# Shaping an antibody against an acyl-CoA thioesterase

The target is an acyl-CoA thioesterase from Cellvibrionaceae, and the binder is an antibody Fv, numbered sequentially along each chain.

Target sequence: MSIDIITPRFCETDALGHINNVSYAAWLEQGRTGFFTRNAPHKHSPLMLVKLEINYRHESFHGTDVEVHTHLTKLGNSTFTLAQTIFQKQVVVVEAISVLVRFDSQNKRSLPFDDVSRAHWSALLK

Starting antibody: VH: QVQLVQSGAEVKKPGSSVKVSCKASGGSFSYAFVSWVRQAPGQGLEWMGSILPLLGLTNYAQKFQGRVTITADESTSTAYMELSSLRSEDTAVYYCARPDKVYSEHWGQGTLVTVSS VL: DIQMTQSPSSVSASVGDRVTITCRASQGIRSGLNWYQQKPGKAPKLLIYAISKLASGVPSRFSGSGSGTDFTLTISSLQPEDFATYYCQQDRRLQTFGQGTKVEIK

Backbone model:
């Protein structure tokens, strides 16, 4: 479980004071960055986001911090599947599923986990 | 509109356990934490813990860690708080509380638990 | 756990008075400060969340302010229905209530 705390900015709200849906995608990205920064080895392959599913459960507002919770739910051959939840106070605002692929930019193809990398990440599965 | 209805008053002996229920109606039960707060006679409010029904995620106050168990049943929209090894100082009104939205919060009517020999 | 210290423990006041209640956290809680009102025999009611934001249906005579560790609830002109006990509460890390401030008729 990785937790990232974000202070919503006024520019992230619509005219009614509710957080616009594009801002949630940005917050989810911050959460993924935090997850990999805390858990990745010194050097790791580039990652590409290939799927983001966002379910909007409740409205949120400027003036109160949000928490982005991120955890690993699945390892594929070359992919991470992350479950992410955004809380504001005691309320679930967003549920999301993110799929990222390990990428070999030189050969323009996915990069399968080796045994060492798979063992490392498997210990974080929730 | 969210309503929280709690189980009725209980009288318990020291050393026993009590389980208080909190049934929610209206709103989205699974997507907000249900909190349990108690208040002994003439005393202030004391948070005991909470649960997010969506994930079964629980948080407990350090004081109650090991004696309190909070659970939720999504199919009945009911949260439960169980307190074990009861003592006379556990005599209190026990409340459940849940947000409807960030700026609104609903409380149950309270459940009096009396612990006496 | 974050400790919340409220002062004063009680206030004796008349209708129309300005009432100020303070709350101090043992460590920084950012925007995680809320205020509750409780009348005898009733469940608490959320008044203010996120330091200064009014909860649904709360009159504008209530206001909250502060930052970091020091926070204030103000009732600008006390009404008969405002005689109650007031609690601050932090929800930054777990939850902790202050010990309460009773506002009584002078």
């Amino acid at each position: 479980m990785s937790i990232d705390i974000i202070t919503p900015r006024f520019c992230e709200t619509d005219a009614l004071g509710h957080i616009n849906n594009v801002s949630y995608a940005a917050w989810l990205e911050q959460g993924r960055t935090g997850f990999f920064t805390r858990n990745a080895p010194h050097k790791h392959s580039p990652l590409m986001l290939v799927k983001l599913e966002i379910n909007y459960r409740h409205e949120s507002f400027h003036g109160t911090d949000v928490e982005v919770h991120t955890h690993l739910t699945k390892l594929g051959n070359s992919t991470f599947t992350l479950a992410q939840t955004i809380f504001q106070k005691q309320v679930v605002v967003v549920e999301a599923i993110s799929v990222l692929v390990r990428f070999d930019s030189q050969n323009k193809r996915s990069l399968p986990f080796d045994d060492v990398s798979r063992a490392h990440w498997s210990a974080l599965l929730k | 509109q969210v309503q929280l209805v709690q189980s009725g008053a209980e009288v318990k002996k020291p050393g026993s356990s009590v389980k208080v229920s909190c049934k929610a109606s209206g709103g989205s039960f699974s997507y907000a934490f249900v909190s349990w707060v108690r208040q002994a006679p003439g005393q202030g409010l004391e948070w005991m813990g909470s649960i997010l029904p969506l994930l079964g995620l629980t948080n407990y106050a350090q004081k109650f860690q090991g004696r309190v168990t909070i659970t939720a049943d999504e199919s009945t929209s009911t949260a439960y708080m169980e307190l074990s090894s009861l003592r006379s100082e556990d005599t209190a009104v026990y409340y459940c509380a849940r947000p409807d939205k960030v700026y609104s919060e609903h409380w149950g009517q309270g459940t009096l638990v009396t612990v006496s020999s | 756990d974050i400790q919340m210290t409220q002062s004063p423990s009680s206030v004796s006041a008349s209708v129309g008075d300005r009432v100020t209640i303070t709350c101090r956290a043992s460590q920084g809680i950012r925007s995680g400060l809320n205020w509750y009102q409780q009348k005898p025999g009733k469940a608490p009611k959320l008044l203010i969340y996120a330091i200064s934001k009014l909860a649904s249906g709360v009159p504008s005579r209530f206001s909250g302010s502060g930052s970091g560790t020091d926070f204030t609830l103000t009732i600008s002109s006390l009404q008969p229905e405002d005689f109650a006990t007031y609690y601050c509460q932090q929800d930054r890390r777990l939850q902790t209530f202050g010990q309460g401030t009773k506002v009584e008729i002078k």

The target's site combines strand residues, including F87, V91, V92 and E95, with loop residues, including R57, H58, F61, D65, K89 and Q90. Each candidate makes a few swaps in the template, the best design so far, and is compared with it. All structures and effects come from comparing computed models, and none is measured.

## The heavy-chain loops around target F87

Heavy-chain L52I+Y103G is predicted to weaken binding. In the template, L52 rests against target F87 and V92, and Y103 against target F61. Isoleucine branches closer to the backbone and glycine removes the ring, so either could spoil the fit. The candidate has no reliable placement, and the template stays.

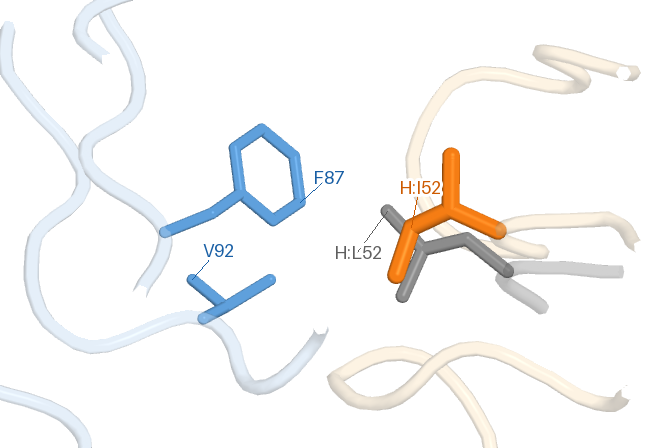
Heavy-chain L52I beside target F87 and V92, with the old side chain gray, the new one orange and target residues blue. In every panel, a dashed line is a polar contact in that particular model; the text follows the consensus of the predictions, so the two can differ.

Heavy-chain Y31L+F33W underperforms in silico. Y31 lies against target R57 and V92, and F33 against target F87 and Q90. Their backbones also hydrogen-bond to those of target V92 and Q90, respectively. One side chain shrinks while the other grows, and the uncertain model cannot show which matters.

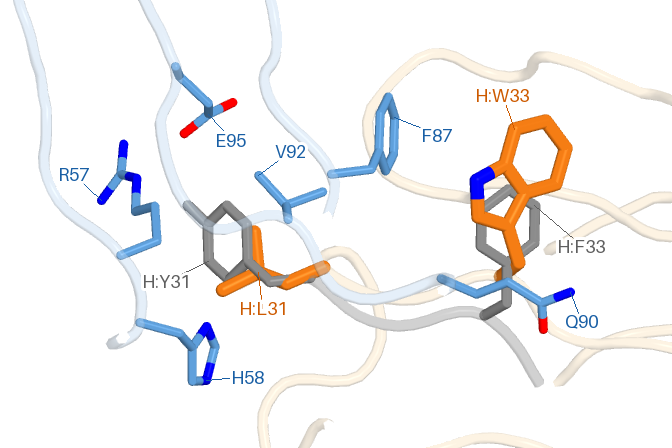
Heavy-chain Y31L+F33W near target R57, F87, Q90 and V92.

With heavy-chain F33W plus light-chain R92Y, predicted binding is reduced. R92 only grazes target I5 and D65 in the template, and no dependable arrangement emerges after the swaps. F33W has now appeared in two losses, suggesting that tryptophan is too bulky, though it is never tested alone.

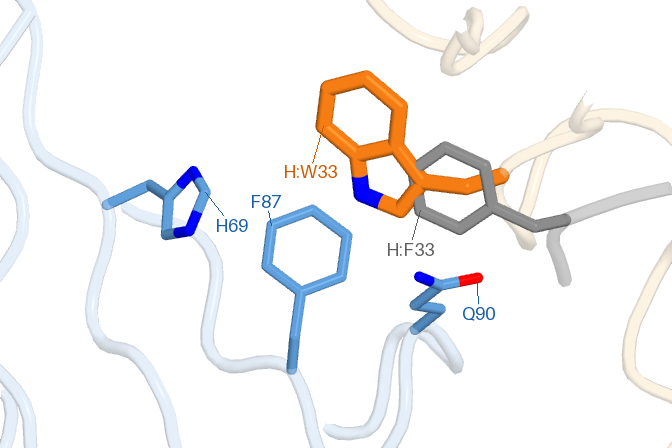
Heavy-chain F33W with target H69, F87 and Q90.

## The surface around target H58 and V91

Heavy-chain A32F plus light-chain Y49T is predicted to stabilize the complex. A32 merely brushes target Q90, whereas F32 settles against target H58 and V91, and heavy-chain Y31 now reaches H58 too. Light-chain T49 skims target K89, where tyrosine made no lasting contact. The ring plausibly covers surface that alanine left bare, but the swaps share the credit, and both enter the template.

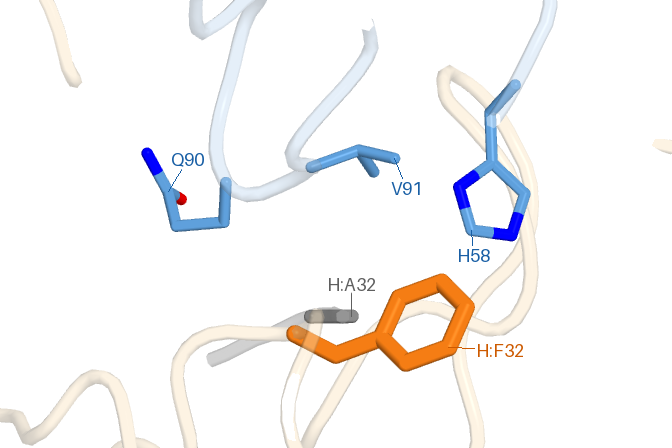
Heavy-chain A32F among target H58, Q90 and V91.

Heavy-chain L52Y+L54I is predicted to destabilize the complex greatly. The two leucines cover target F87, V92 and E95, and their replacements cannot be placed with confidence. Both new residues can pack against nonpolar surfaces, so shape may matter here as much as hydrophobicity.

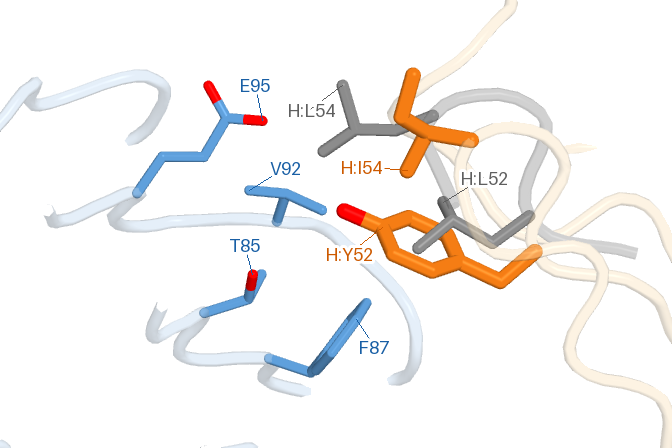
Heavy-chain L52Y+L54I facing target T85, F87, V92 and E95.

Heavy-chain P99R+Y103R is predicted to be very harmful. P99 nestles against target Q90 and V91, while Y103 meets target F61. Two long, positive side chains may be hard to accommodate near target K89, although the binding geometry is unresolved.

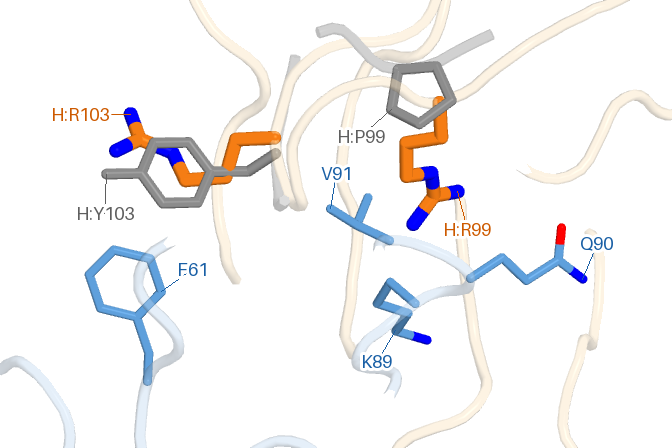
Heavy-chain P99R+Y103R near target F61, K89, Q90 and V91.

## The target's K89–Q90 loop and its neighbors

For heavy-chain L52I plus light-chain D91K, predicted binding is sharply reduced. D91 forms a salt bridge with target K89, so lysine would turn attraction into repulsion. The L52 packing on target F87 and V92 is also at stake, and no trustworthy model separates the effects.

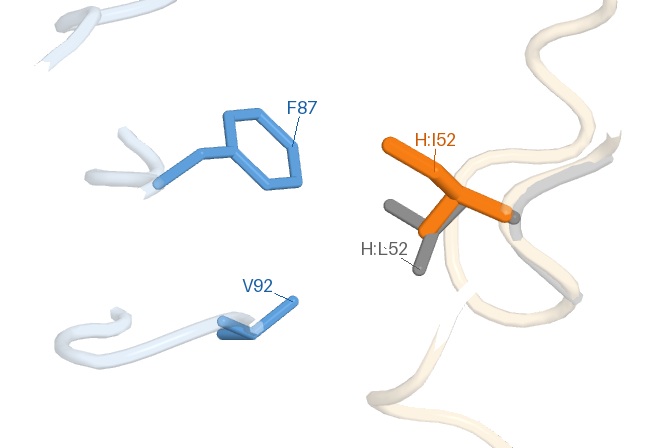
Heavy-chain L52I, laid onto the template's pose, beside target F87 and V92.

Heavy-chain F33W+S35N plus light-chain D91G underperforms badly in silico. S35 has no persistent contact to lose, but glycine removes the acid paired with target K89, and tryptophan again replaces the ring against target F87. With the complex poorly defined, the loss cannot be assigned to any one swap.

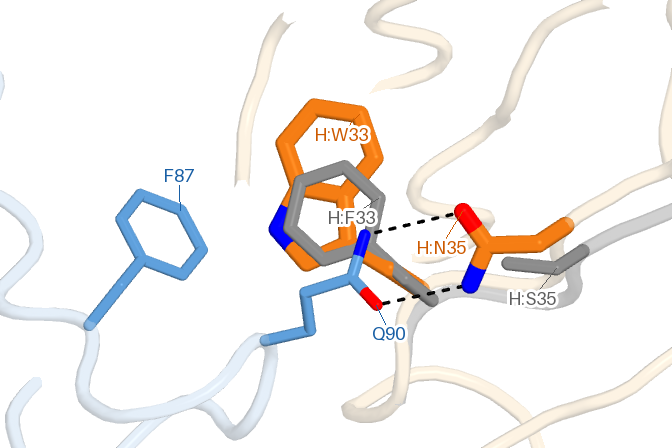
Heavy-chain F33W+S35N next to target F87 and Q90.

Heavy-chain P99Q plus light-chain R92P is predicted to be harmful. In this template, R92 forms a salt bridge with target D65, which proline cannot do. Glutamine also replaces the compact ring against target Q90 and V91. Moving prolines may reshape both loops, but their new positions are uncertain.

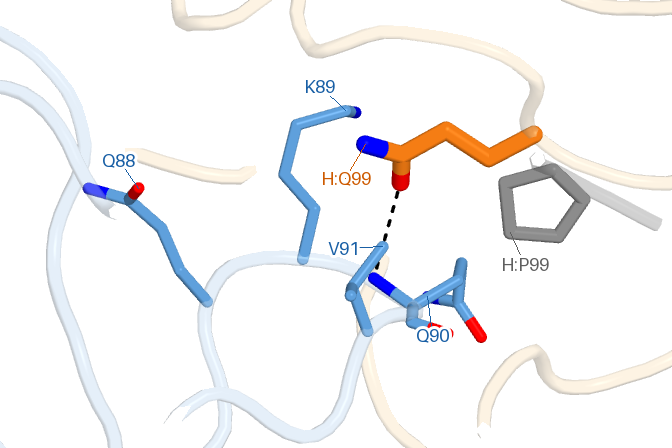
Heavy-chain P99Q beside target Q88, K89, Q90 and V91.

Heavy-chain L54M+P99L plus light-chain T49V is predicted to weaken binding severely. The original residues touch target V92 and E95, Q90 and V91, and, lightly, K89. The candidate finds no convincing fit. Charged, polar and nonpolar replacements for P99 have all accompanied losses, so its rigidity may matter.

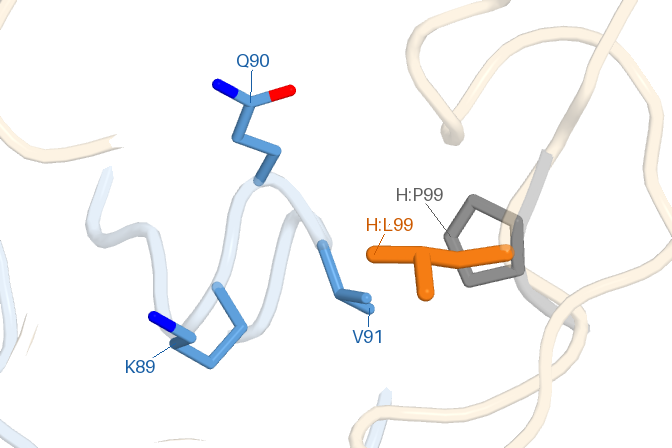
Heavy-chain P99L beside target K89, Q90 and V91.

Heavy-chain L54V plus light-chain D91R is predicted to destabilize the complex markedly. Valine shortens the side chain reaching target V92 and E95, and arginine replaces the salt-bridge partner of target K89. The model is again inconclusive about contacts, but every candidate lacking D91 has fared much worse.

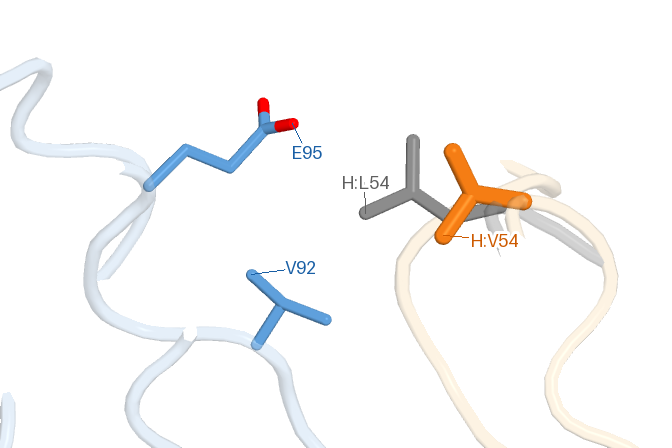
Heavy-chain L54V, laid onto the template's pose, near target V92 and E95.

Heavy-chain S30R+S35N plus light-chain T49Q is predicted to strengthen binding greatly. N35 hydrogen-bonds to target Q90, which serine did not steadily reach. Light-chain Q49 lies against target K89 more fully than threonine did, although light-chain N34 loses its hydrogen bond to that lysine. Heavy-chain position 30 has no stable contact before or after.

Longer amide side chains plausibly suit this polar loop, and the earlier loss involving S35N may reflect its companions. All three swaps join the template.

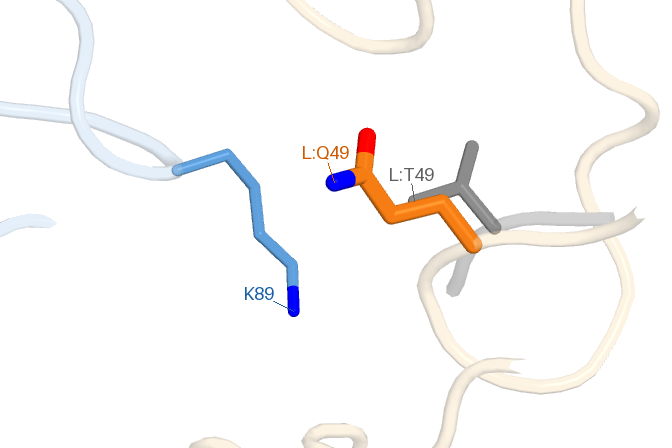
Light-chain T49Q alongside target K89.

## The strands and their flanking loops

Heavy-chain Y31W+F32N plus light-chain Q49T is predicted to be highly harmful. W31 keeps the backbone bond to target V92 and a hydrogen bond to E95, but loses tyrosine's hydrogen bond to R57 and its packing on H58. N32 only skims the surface F32 covered, and T49 has little contact with target K89.

Heavy-chain V102 also leaves target V91. Light-chain N34 and Q95 gain hydrogen bonds to target K89 and Q90, respectively, which apparently cannot repay the lost packing.

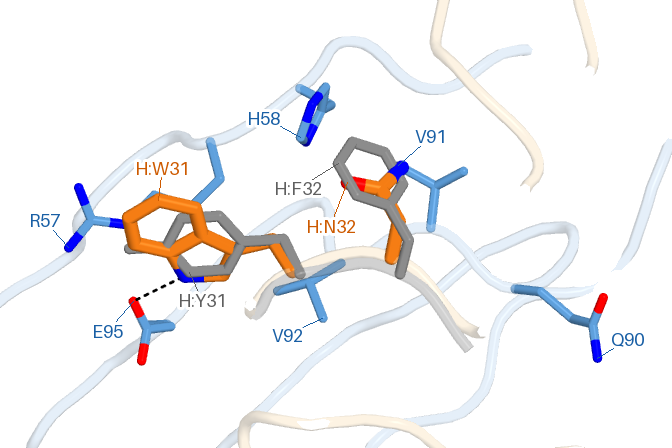
Heavy-chain Y31W+F32N near target R57, H58, V91, V92 and E95.

With heavy-chain F33W+N35S, predicted binding is greatly reduced, and the antibody has no well-supported position. Serine gives up the asparagine that hydrogen-bonds to target Q90, while tryptophan may crowd target F87 and Q90. F33W has accompanied a loss with every partner tried.

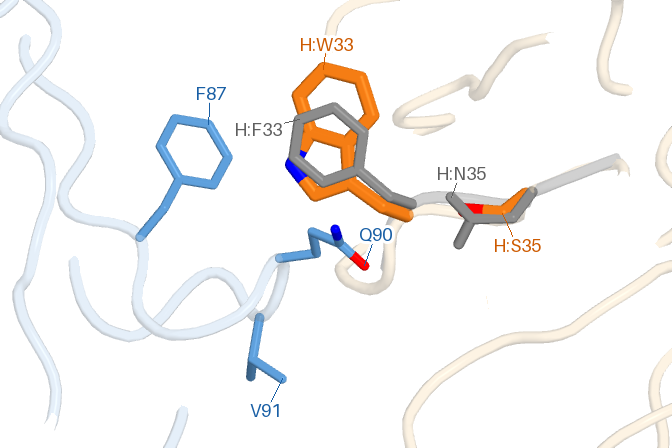
Heavy-chain F33W+N35S beside target F87, Q90 and V91.

Heavy-chain L54F+Y103S underperforms by a wide margin in silico. F54 still meets target E95 but misses V92. S103 loses both the packing on target F61 and a hydrogen bond to target T64. Heavy-chain V102 leaves target V91, while light-chain Q95 gains a hydrogen bond to target Q90. Again, an added polar contact seems poor compensation for lost nonpolar ones.

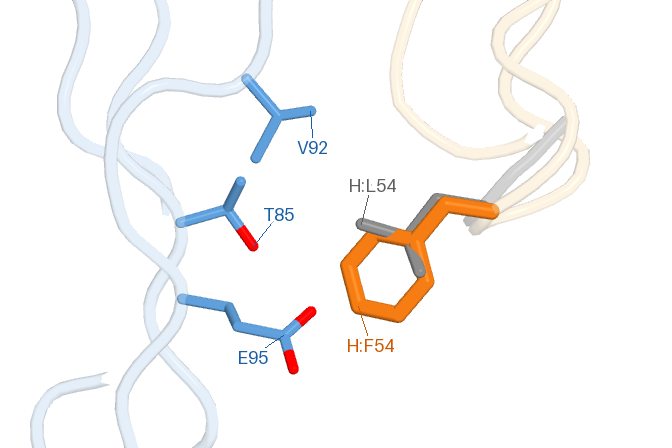
Heavy-chain L54F near target T85, V92 and E95.

Heavy-chain Y31L+E105M is predicted to be helpful. L31 gives up tyrosine's hydrogen bonds to target R57 and E95 but keeps the packing on R57, H58 and V92 and the backbone bond. Heavy-chain R30 now forms a salt bridge with target E95, despite approaching the like-charged R57. M105 brushes target Q90, where glutamate had no regular contact.

The smaller leucine may make room for R30, though neither swap is isolated. Its earlier loss came with F33W and without R30. Both swaps are kept.

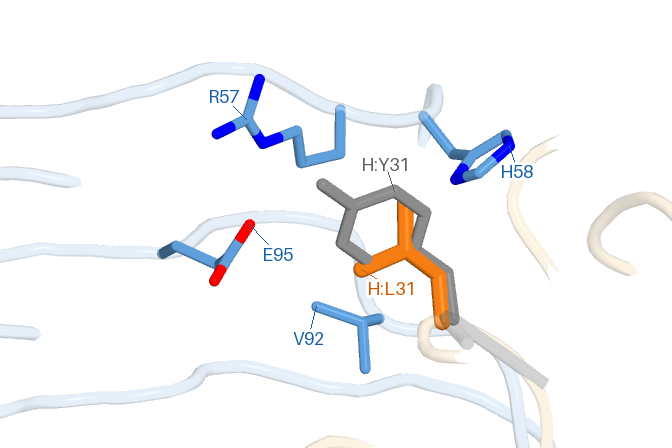
Heavy-chain Y31L among target R57, H58, V92 and E95.

## The whole interface

This last candidate is the best overall, with a confidently modelled interface and predicted binding far better than at the start. It carries heavy-chain S30R+Y31L+A32F+S35N+E105M and light-chain Y49Q.

Final antibody: VH: QVQLVQSGAEVKKPGSSVKVSCKASGGSFRLFFVNWVRQAPGQGLEWMGSILPLLGLTNYAQKFQGRVTITADESTSTAYMELSSLRSEDTAVYYCARPDKVYSMHWGQGTLVTVSS VL: DIQMTQSPSSVSASVGDRVTITCRASQGIRSGLNWYQQKPGKAPKLLIQAISKLASGVPSRFSGSGSGTDFTLTISSLQPEDFATYYCQQDRRLQTFGQGTKVEIK

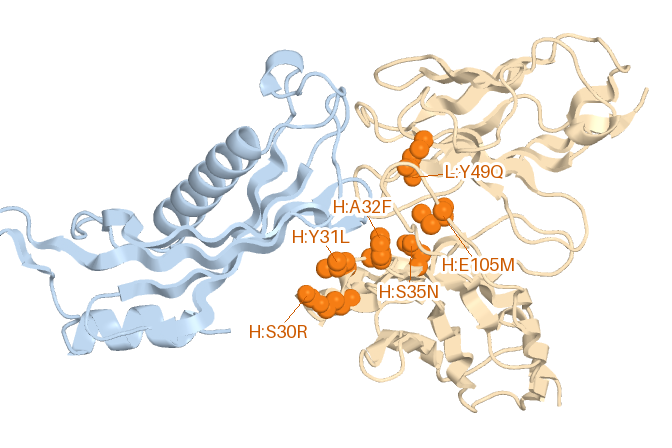
The final complex, with the target pale blue, the binder pale orange and side chains that differ from the start as orange spheres.

## What this target wants

The predictions favor closely fitted packing over target H58, F87, V91 and V92. Heavy-chain positions 32 and 33 suit phenylalanine, 52 and 54 leucine, and 99 proline. Position 31 can be leucine, with its backbone paired to target V92 as that of F33 is to Q90. Heavy-chain V102 and Y103 cover target F61.

Around this packing, the models favor matched polar partners: heavy-chain N35 for target Q90, light-chain D91 and Q49 for target K89, light-chain R30 and R92 for target D65, and heavy-chain R30 for target E95.

They disfavor tryptophan at heavy-chain 33, reshaping the leucines at 52 and 54, replacing P99, removing the rings at 32 or 103, and losing the acid at light-chain 91. Because swaps always came in groups, each preference remains an inference.